# Edits to a minibinder against flagellar FliJ

The target is the flagellar protein FliJ from Alphaproteobacteria.

Target sequence: MKKRYKLLTILKKIKKNSLFNSLGTLNNEKNKLENINLELQQLLDKSSFKEGATISSSQLKNNSYFRENINEKIEISRNRKLHIEKEITGYVSQISKVNKQQEIIQKKIHEDFIIGQNEKDLKNHQNFKVKNVL

Starting binder: SLLDDPDFSPAEKEAIRKIRAFFRRLGGSDDATDDAVVEKIEDFPDELADEALELTPAKLARLMAELQ

The predicted pose of the binder on its target:
Amino acid sequence: MKKRYKLLTILKKIKKNSLFNSLGTLNNEKNKLENINLELQQLLDKSSFKEGATISSSQLKNNSYFRENINEKIEISRNRKLHIEKEITGYVSQISKVNKQQEIIQKKIHEDFIIGQNEKDLKNHQNFKVKNVL
Amino acid sequence: SLLDDPDFSPAEKEAIRKIRAFFRRLGGSDDATDDAVVEKIEDFPDELADEALELTPAKLARLMAELQ
Repeated sequence: MKKRYKLLTILKKIKKNSLFNSLGTLNNEKNKLENINLELQQLLDKSSFKEGATISSSQLKNNSYFRENINEKIEISRNRKLHIEKEITGYVSQISKVNKQQEIIQKKIHEDFIIGQNEKDLKNHQNFKVKNVL
Repeated sequence: SLLDDPDFSPAEKEAIRKIRAFFRRLGGSDDATDDAVVEKIEDFPDELADEALELTPAKLARLMAELQ
């Protein structure tokens, strides 16, 4: 096998491993954002006033500020998650491209093996002719 | 820098310089060029490949990260 095919096989494996590692990191960050959003939603749910409770004007205003701040954090987290999902799609596309390139390299390796086998067959035929010289 | 790292031998550093020069020439720009090498695999120098294969896979991975 030619040295250039061996090198390119290794380089493409390295590239694909790097892309999968990046995907793993992004999936972990996505999961963290999903957990944060669940916690923020629980804070909104717990901040609801009980039906029939007596509340002051000050309590109502403070609760509204709190809930507005939580909703802002949810929106920031949602937008961050959308960005991460876009990056994930990009890495999946790059992995597909690397898979196609690996296919090209393997085809070249196979072609090179066939050429080498034909040369061995020719050499063996020539050696067979020499055996009657003894 | 990989060239300042004492873990790399002088021969490995020379191979890195040659690999960097090849990818810069092949790409002609700031683009990642490893795709162009696959498309022109028959033009890839076996001498350069032989020198590059003296690097371990871990050292090759560090070089490829730099070339991105």

All structures and binding effects described here are computed predictions, not measurements.

## The binder's second helix

Trial 1 is Val38Ile/Glu42Pro. The binder's Val38 rests on target Ile104, while its Glu42 forms salt bridges with target Arg4 and Lys108 and a hydrogen bond to Tyr5. This pair of edits in the binding region is predicted to disfavor binding. No reliable complex emerges. Proline removes the charge and may distort the helix, though the two edits cannot be separated. The starting binder remains the working design.

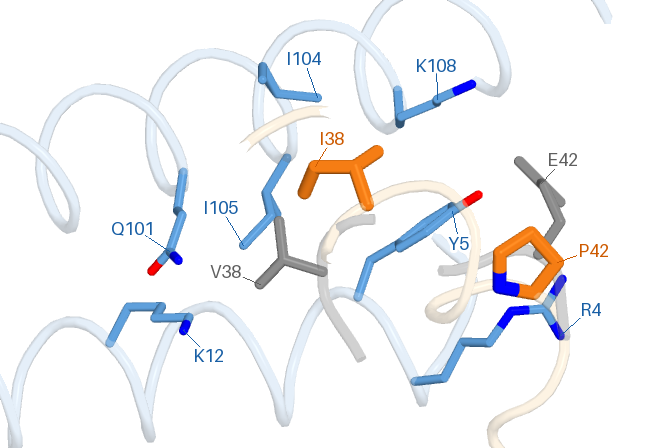
Val38Ile/Glu42Pro near target Arg4, Tyr5, Ile104 and Lys108, with old side chains gray, new ones orange and target residues blue. These views use one predicted model apiece and draw its polar contacts as dashes; the description keeps to bonds found in a majority of the models.

Trial 2, Val38Phe/Glu42Asp, changes the same positions facing target Ile104, Arg4, Tyr5 and Lys108. Within the binder, the change greatly increases predicted affinity and is carried forward. Phe38 reaches target Leu8, Lys12, Gln101, Ile104 and Ile105. Asp42 keeps the Lys108 salt bridge and meets Arg4 through a backbone hydrogen bond. The binder's Asp34 also settles against target Lys12 and Lys15, and its Val37 against Leu11. The ring plausibly fills space that valine leaves open, but neither edit is tested alone.

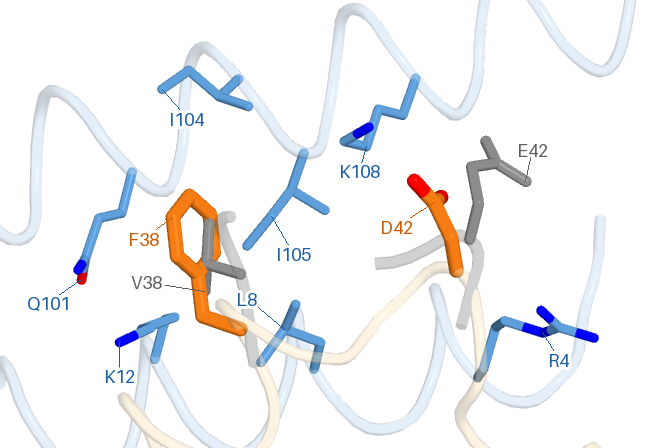
Val38Phe/Glu42Asp among target Arg4, Leu8, Lys12, Gln101, Ile104, Ile105 and Lys108.

## The face around target Leu7 and Leu11

Trial 3, Ala49Lys, replaces a helix 3 alanine nestled against target Lys3, Arg4 and Leu7. The result is likely a far poorer binder than the working design. The variant finds no dependable placement, perhaps because a long, positive side chain is both crowded and repelled here.

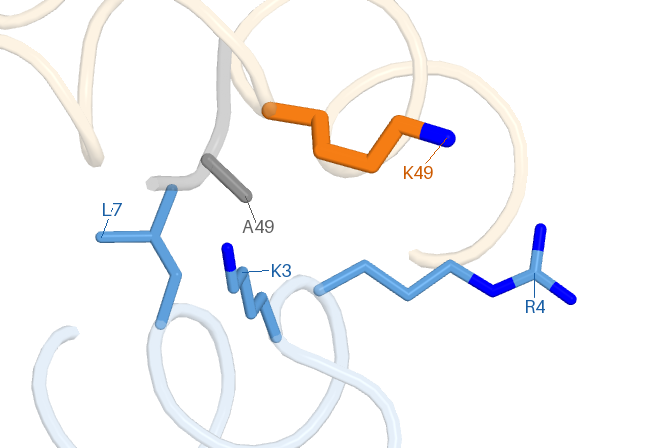
Ala49Lys beside target Lys3, Arg4 and Leu7.

Trial 4 evaluates Leu53Asp, one turn along, where leucine lies against target Lys3, Lys6 and Leu7. This binder is predicted to bind far more weakly than the working design. Its position on the target is uncertain. An acid might seem suited to the lysines, but leucine probably serves to cover their hydrocarbon stems and Leu7.

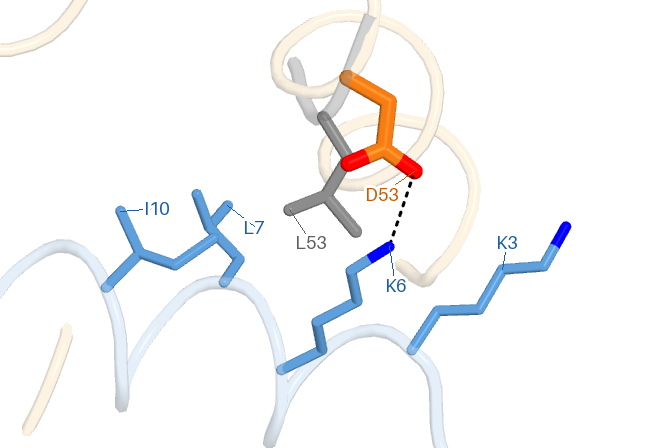
Leu53Asp with target Lys3, Lys6, Leu7 and Ile10.

Trial 5 is Leu60Lys, at a helix 4 residue touching target Leu7. Carrying it, the design is probably a much weaker binder than the working design. No convincing complex forms, consistent with the cost of putting a charge into a nonpolar contact.

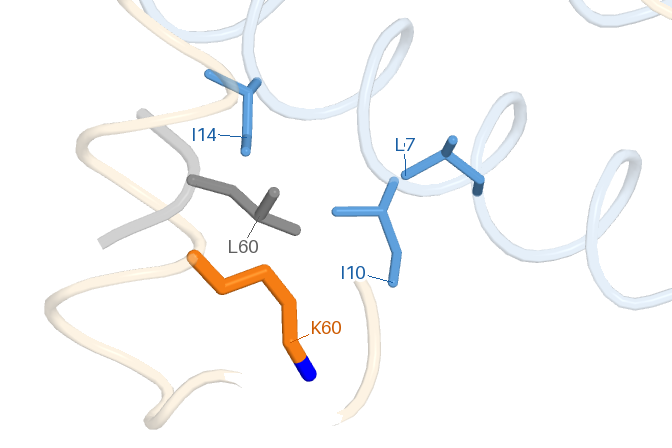
Leu60Lys near target Leu7, Ile10 and Ile14.

Trial 6 is Ala61Pro/Gln68Ser. The binder's Ala61 contacts target Ile14, and its terminal Gln68 grazes target Lys15. The edits are expected to make it bind worse. Pro61 still meets Ile14, but Ser68 holds no lasting contact and the binder's Leu60 loses target Leu7. Proline may disturb helix 4, although its share is not isolated.

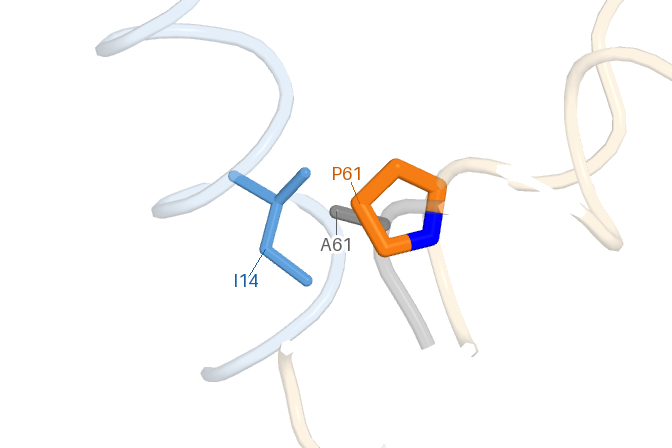
Ala61Pro beside target Ile14.

Trial 7 is Asp42Asn/Ala52Gly. The binder's Asp42 bonds with target Arg4 and Lys108, and its Ala52 sits on target Leu7. These edits are predicted to disfavor binding. Asn42 keeps the backbone hydrogen bond to Arg4 and adds a hydrogen bond to Tyr5, but gives up the Lys108 salt bridge, while Gly52 only brushes Leu7. Either the lost charge or the lost methyl group could be responsible.

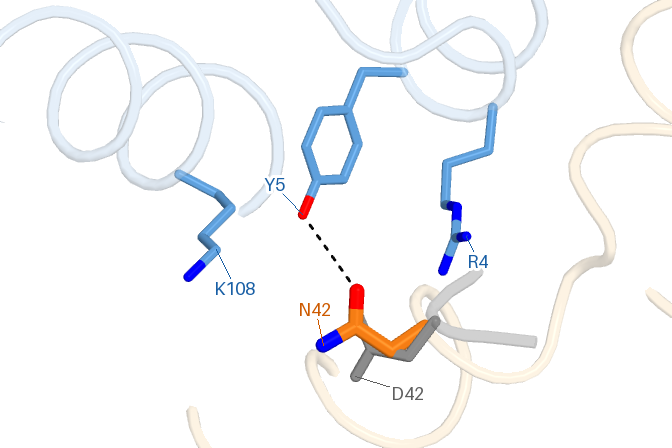
Asp42Asn with target Arg4, Tyr5 and Lys108.

Trial 8, Leu53Glu, returns to the leucine covering target Lys3, Lys6 and Leu7. The change sharply decreases the binder's predicted affinity. As with aspartate, no trustworthy complex results. The longer acid does not help, suggesting that the position needs nonpolar surface.

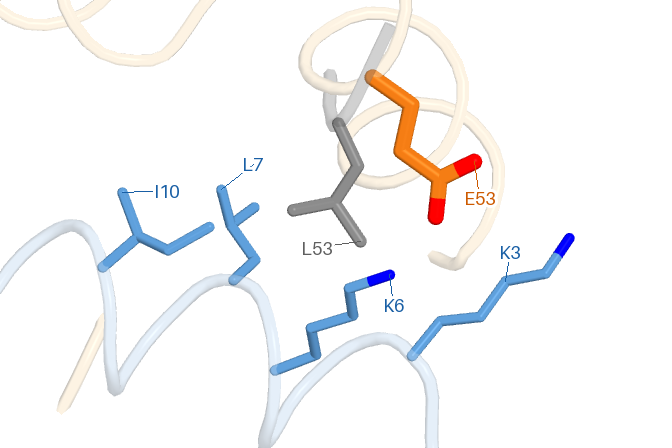
Leu53Glu with target Lys3, Lys6, Leu7 and Ile10.

Trial 9, Leu60Ile/Met64His, alters helix 4 residues that touch target Leu7 and Leu11, respectively. This is likely a poorer binder than the working design. Ile60 contacts target Ile10 and Ile14 instead of Leu7, and His64 touches Leu11 and Lys15. Leaving Leu7, or placing a more polar ring against Leu11, may account for the decline.

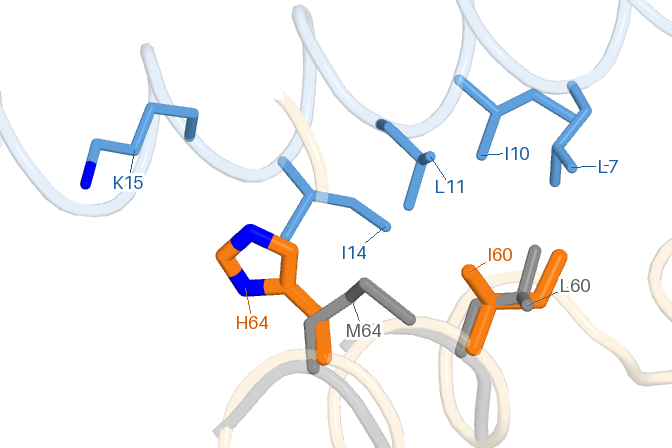
Leu60Ile/Met64His along target Leu7, Ile10, Leu11, Ile14 and Lys15.

Trial 10 evaluates Leu60Phe, again at the leucine facing target Leu7. This binder is modelled to bind more weakly than the working design. Phe60 touches both Leu7 and Leu11, while the binder's Phe44 loses its packing on target Arg4. Together with the lysine and isoleucine variants, this suggests that leucine's shape matters as well as its nonpolar character.

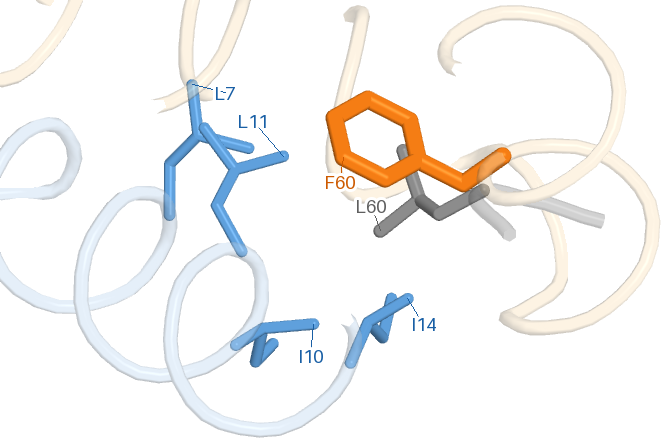
Leu60Phe near target Leu7, Ile10, Leu11 and Ile14.

Trial 11 is Val37Leu, at a helix 2 residue lying on target Leu8 and Leu11. Carrying it, the design is probably a stronger binder, and it becomes the working design. Leu37 keeps Leu8 but not Leu11, and the binder's Phe44 again loses its packing on target Arg4. The contacts do not explain the gain, though leucine's greater preference for helices may contribute.

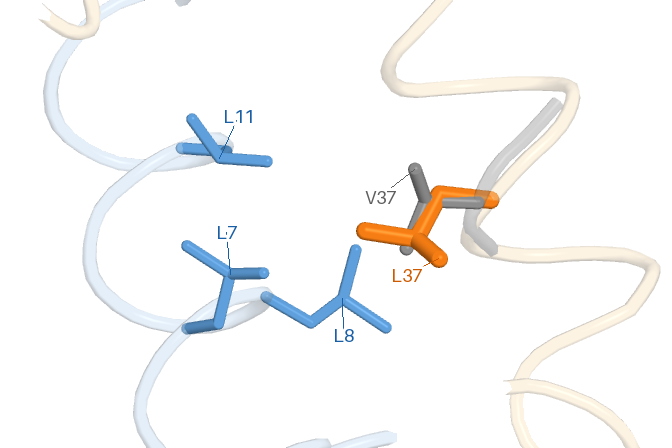
Val37Leu beside target Leu7, Leu8 and Leu11.

## The periphery and the helix 3 contact

Trial 12, Leu67Pro, changes a residue in the binder's tail that has no persistent target contact. The edit is predicted to make it bind better and is carried forward. Pro67 also stays clear of the target, and the binder's Asp34 loses a backbone hydrogen bond to target Lys12. No new contact accounts for the benefit.

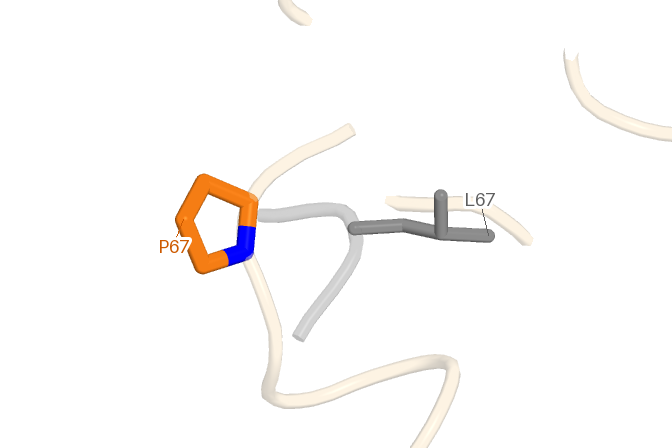
Leu67Pro, with no target residue close enough to draw.

Trial 13 is Ala32Met, at a binder loop position without lasting contact to the target. It is predicted to disfavor binding strongly. The complex can no longer be placed with confidence. The loop may poorly accommodate a larger residue, but the contacts offer no explanation.

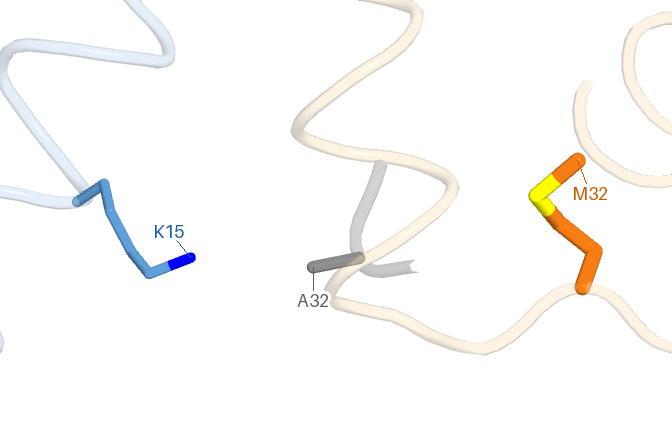
Ala32Met near target Lys15, with the variant laid onto the earlier design's pose.

Trial 14, Asp31Glu, lengthens the neighboring loop residue, which likewise has no steady contact. Within the binder, this change greatly decreases computed affinity. Glu31 gains no partner and the binder shifts: its Asp34 stops packing on target Lys12 and Lys15, and its Asp42 loses the backbone hydrogen bond to target Arg4. Since the charge is unchanged, loop geometry is a plausible cause.

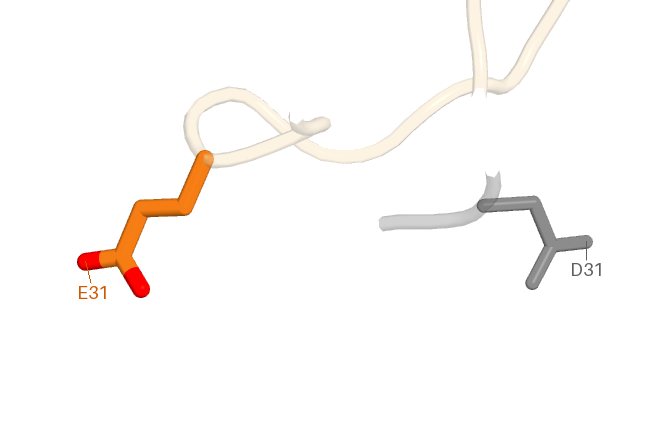
Asp31Glu, with the old binder laid onto the new pose and no target residue close enough to draw.

Trial 15, Glu14Arg, reverses a charge in binder helix 1, at a residue not engaged with the target. The variant is likely on par with the working design and is not kept. Arg14 also makes no steady contact, which may be why the reversal is tolerated.

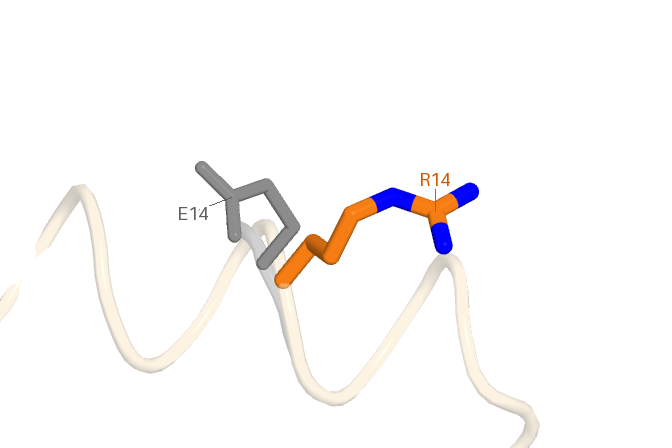
Glu14Arg, with no target residue within drawing range.

Trial 16 evaluates Asp5Asn/Ala32Lys, at binder loop residues that hold no regular target contact. This binder is expected to bind far more weakly than the working design. It shifts position, and Asn5 forms a hydrogen bond to target Asn17 while Lys32 finds no partner. The binder's Asp34 loses its packing on target Lys12 and Lys15, and its Leu37 loses a contact it had with target Leu7. The new bond apparently cannot make up for the displaced helix 2.

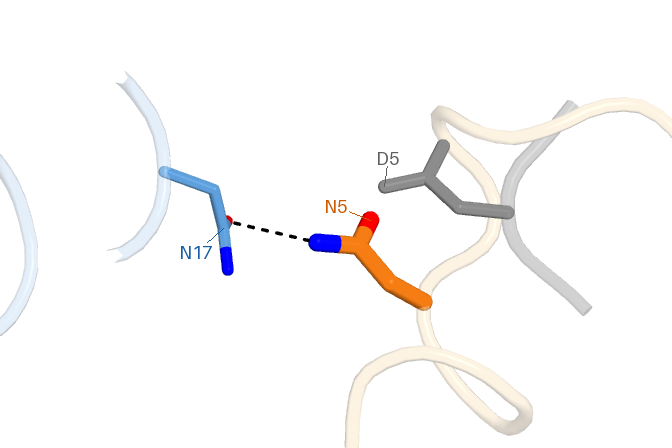
Asp5Asn and target Asn17, with the old binder laid onto the new pose.

Trial 17, Asp5Asn/Arg20Ile, pairs the same loop edit with one in helix 1, where Arg20 also lacks a stable target contact. Carrying both, the design is probably a much weaker binder than the working design. No credible complex is obtained, and the contacts do not reveal why.

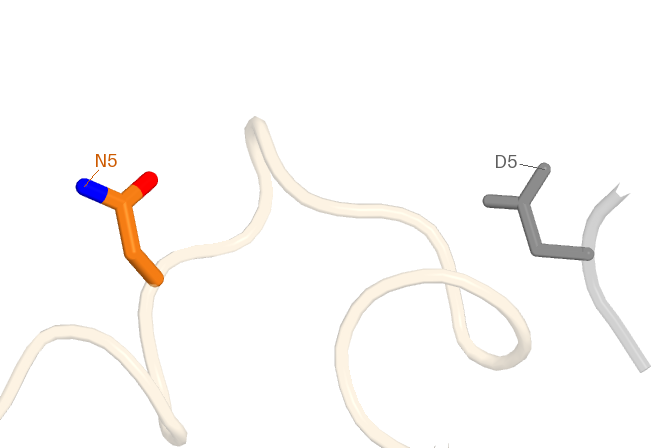
Asp5Asn, with the variant laid onto the earlier design's pose and no target residue close enough to draw.

Trial 18, Ala49Glu, revisits the alanine tucked against target Lys3, Arg4 and Leu7. The edit is predicted to make the design bind far worse. Glu49 only skims Lys3. The binder's Phe44 and Ala61 gain contact with target Arg4 and Ile14, respectively, but its Asp34, Phe38 and Ile41 lose their respective packing on target Lys15, Leu8 and Arg4. Because lysine also fares badly at position 49, the site probably has little room for a long, charged side chain of either sign.

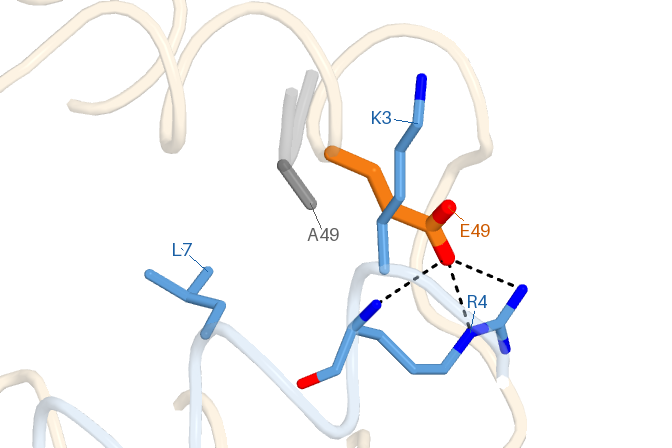
Ala49Glu beside target Lys3, Arg4 and Leu7.

Trial 19 tests Asp5Asn alone, at the binder loop aspartate with no enduring target contact. It is predicted to disfavor binding strongly, and no reliable complex results. This edit could therefore suffice to explain trials 16 and 17, leaving the effects of Ala32Lys and Arg20Ile unknown. The contacts give no cause, and a simple net-charge argument fits poorly with the tolerance of Glu14Arg.

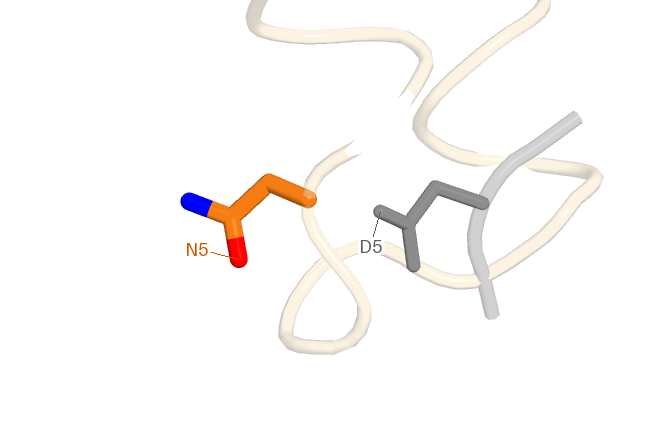
Asp5Asn on its own, with the variant laid onto the earlier design's pose and no target residue near enough to draw.

## The overall interface

The best design carries Val37Leu/Val38Phe/Glu42Asp/Leu67Pro. It is predicted to bind far better than the starting binder, with a confidently modelled interface.

Final binder: SLLDDPDFSPAEKEAIRKIRAFFRRLGGSDDATDDALFEKIDDFPDELADEALELTPAKLARLMAEPQ

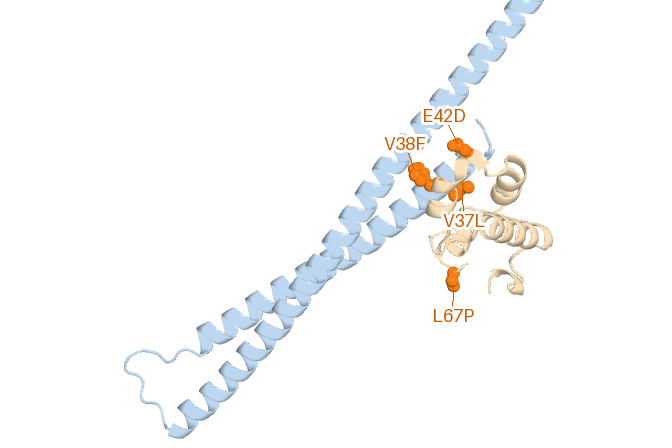
The whole final complex, with the target pale blue, the binder pale orange and side chains that differ from the start as orange spheres.

The predictions favor a binder that covers target Leu7, Leu8 and Leu11 with well-fitted nonpolar side chains. On the binder, Leu37, Ile41, Phe44, Leu53, Leu60 and Met64 supply this surface, and aromatic Phe38 extends it to target Ile104 and Ile105. Small alanines suit binder positions 49 and 52, close against target Leu7.

Acids are favored around that surface. The binder's Asp34 and Asp35 pair with target Lys12, Asp42 with Lys108, Asp46 with Arg4, and Asp50 with Lys3, although of these positions only 42 is varied.

The predictions argue against charged residues at binder positions 49 and 53, even acids beside the target's lysines, and against lysine or phenylalanine at 60. Both variants with proline inside a contacting helix fare worse, each alongside another edit, whereas proline is favored at tail position 67. The binder's Asp5, Asp31 and Ala32 are best retained despite making no steady contact with the target.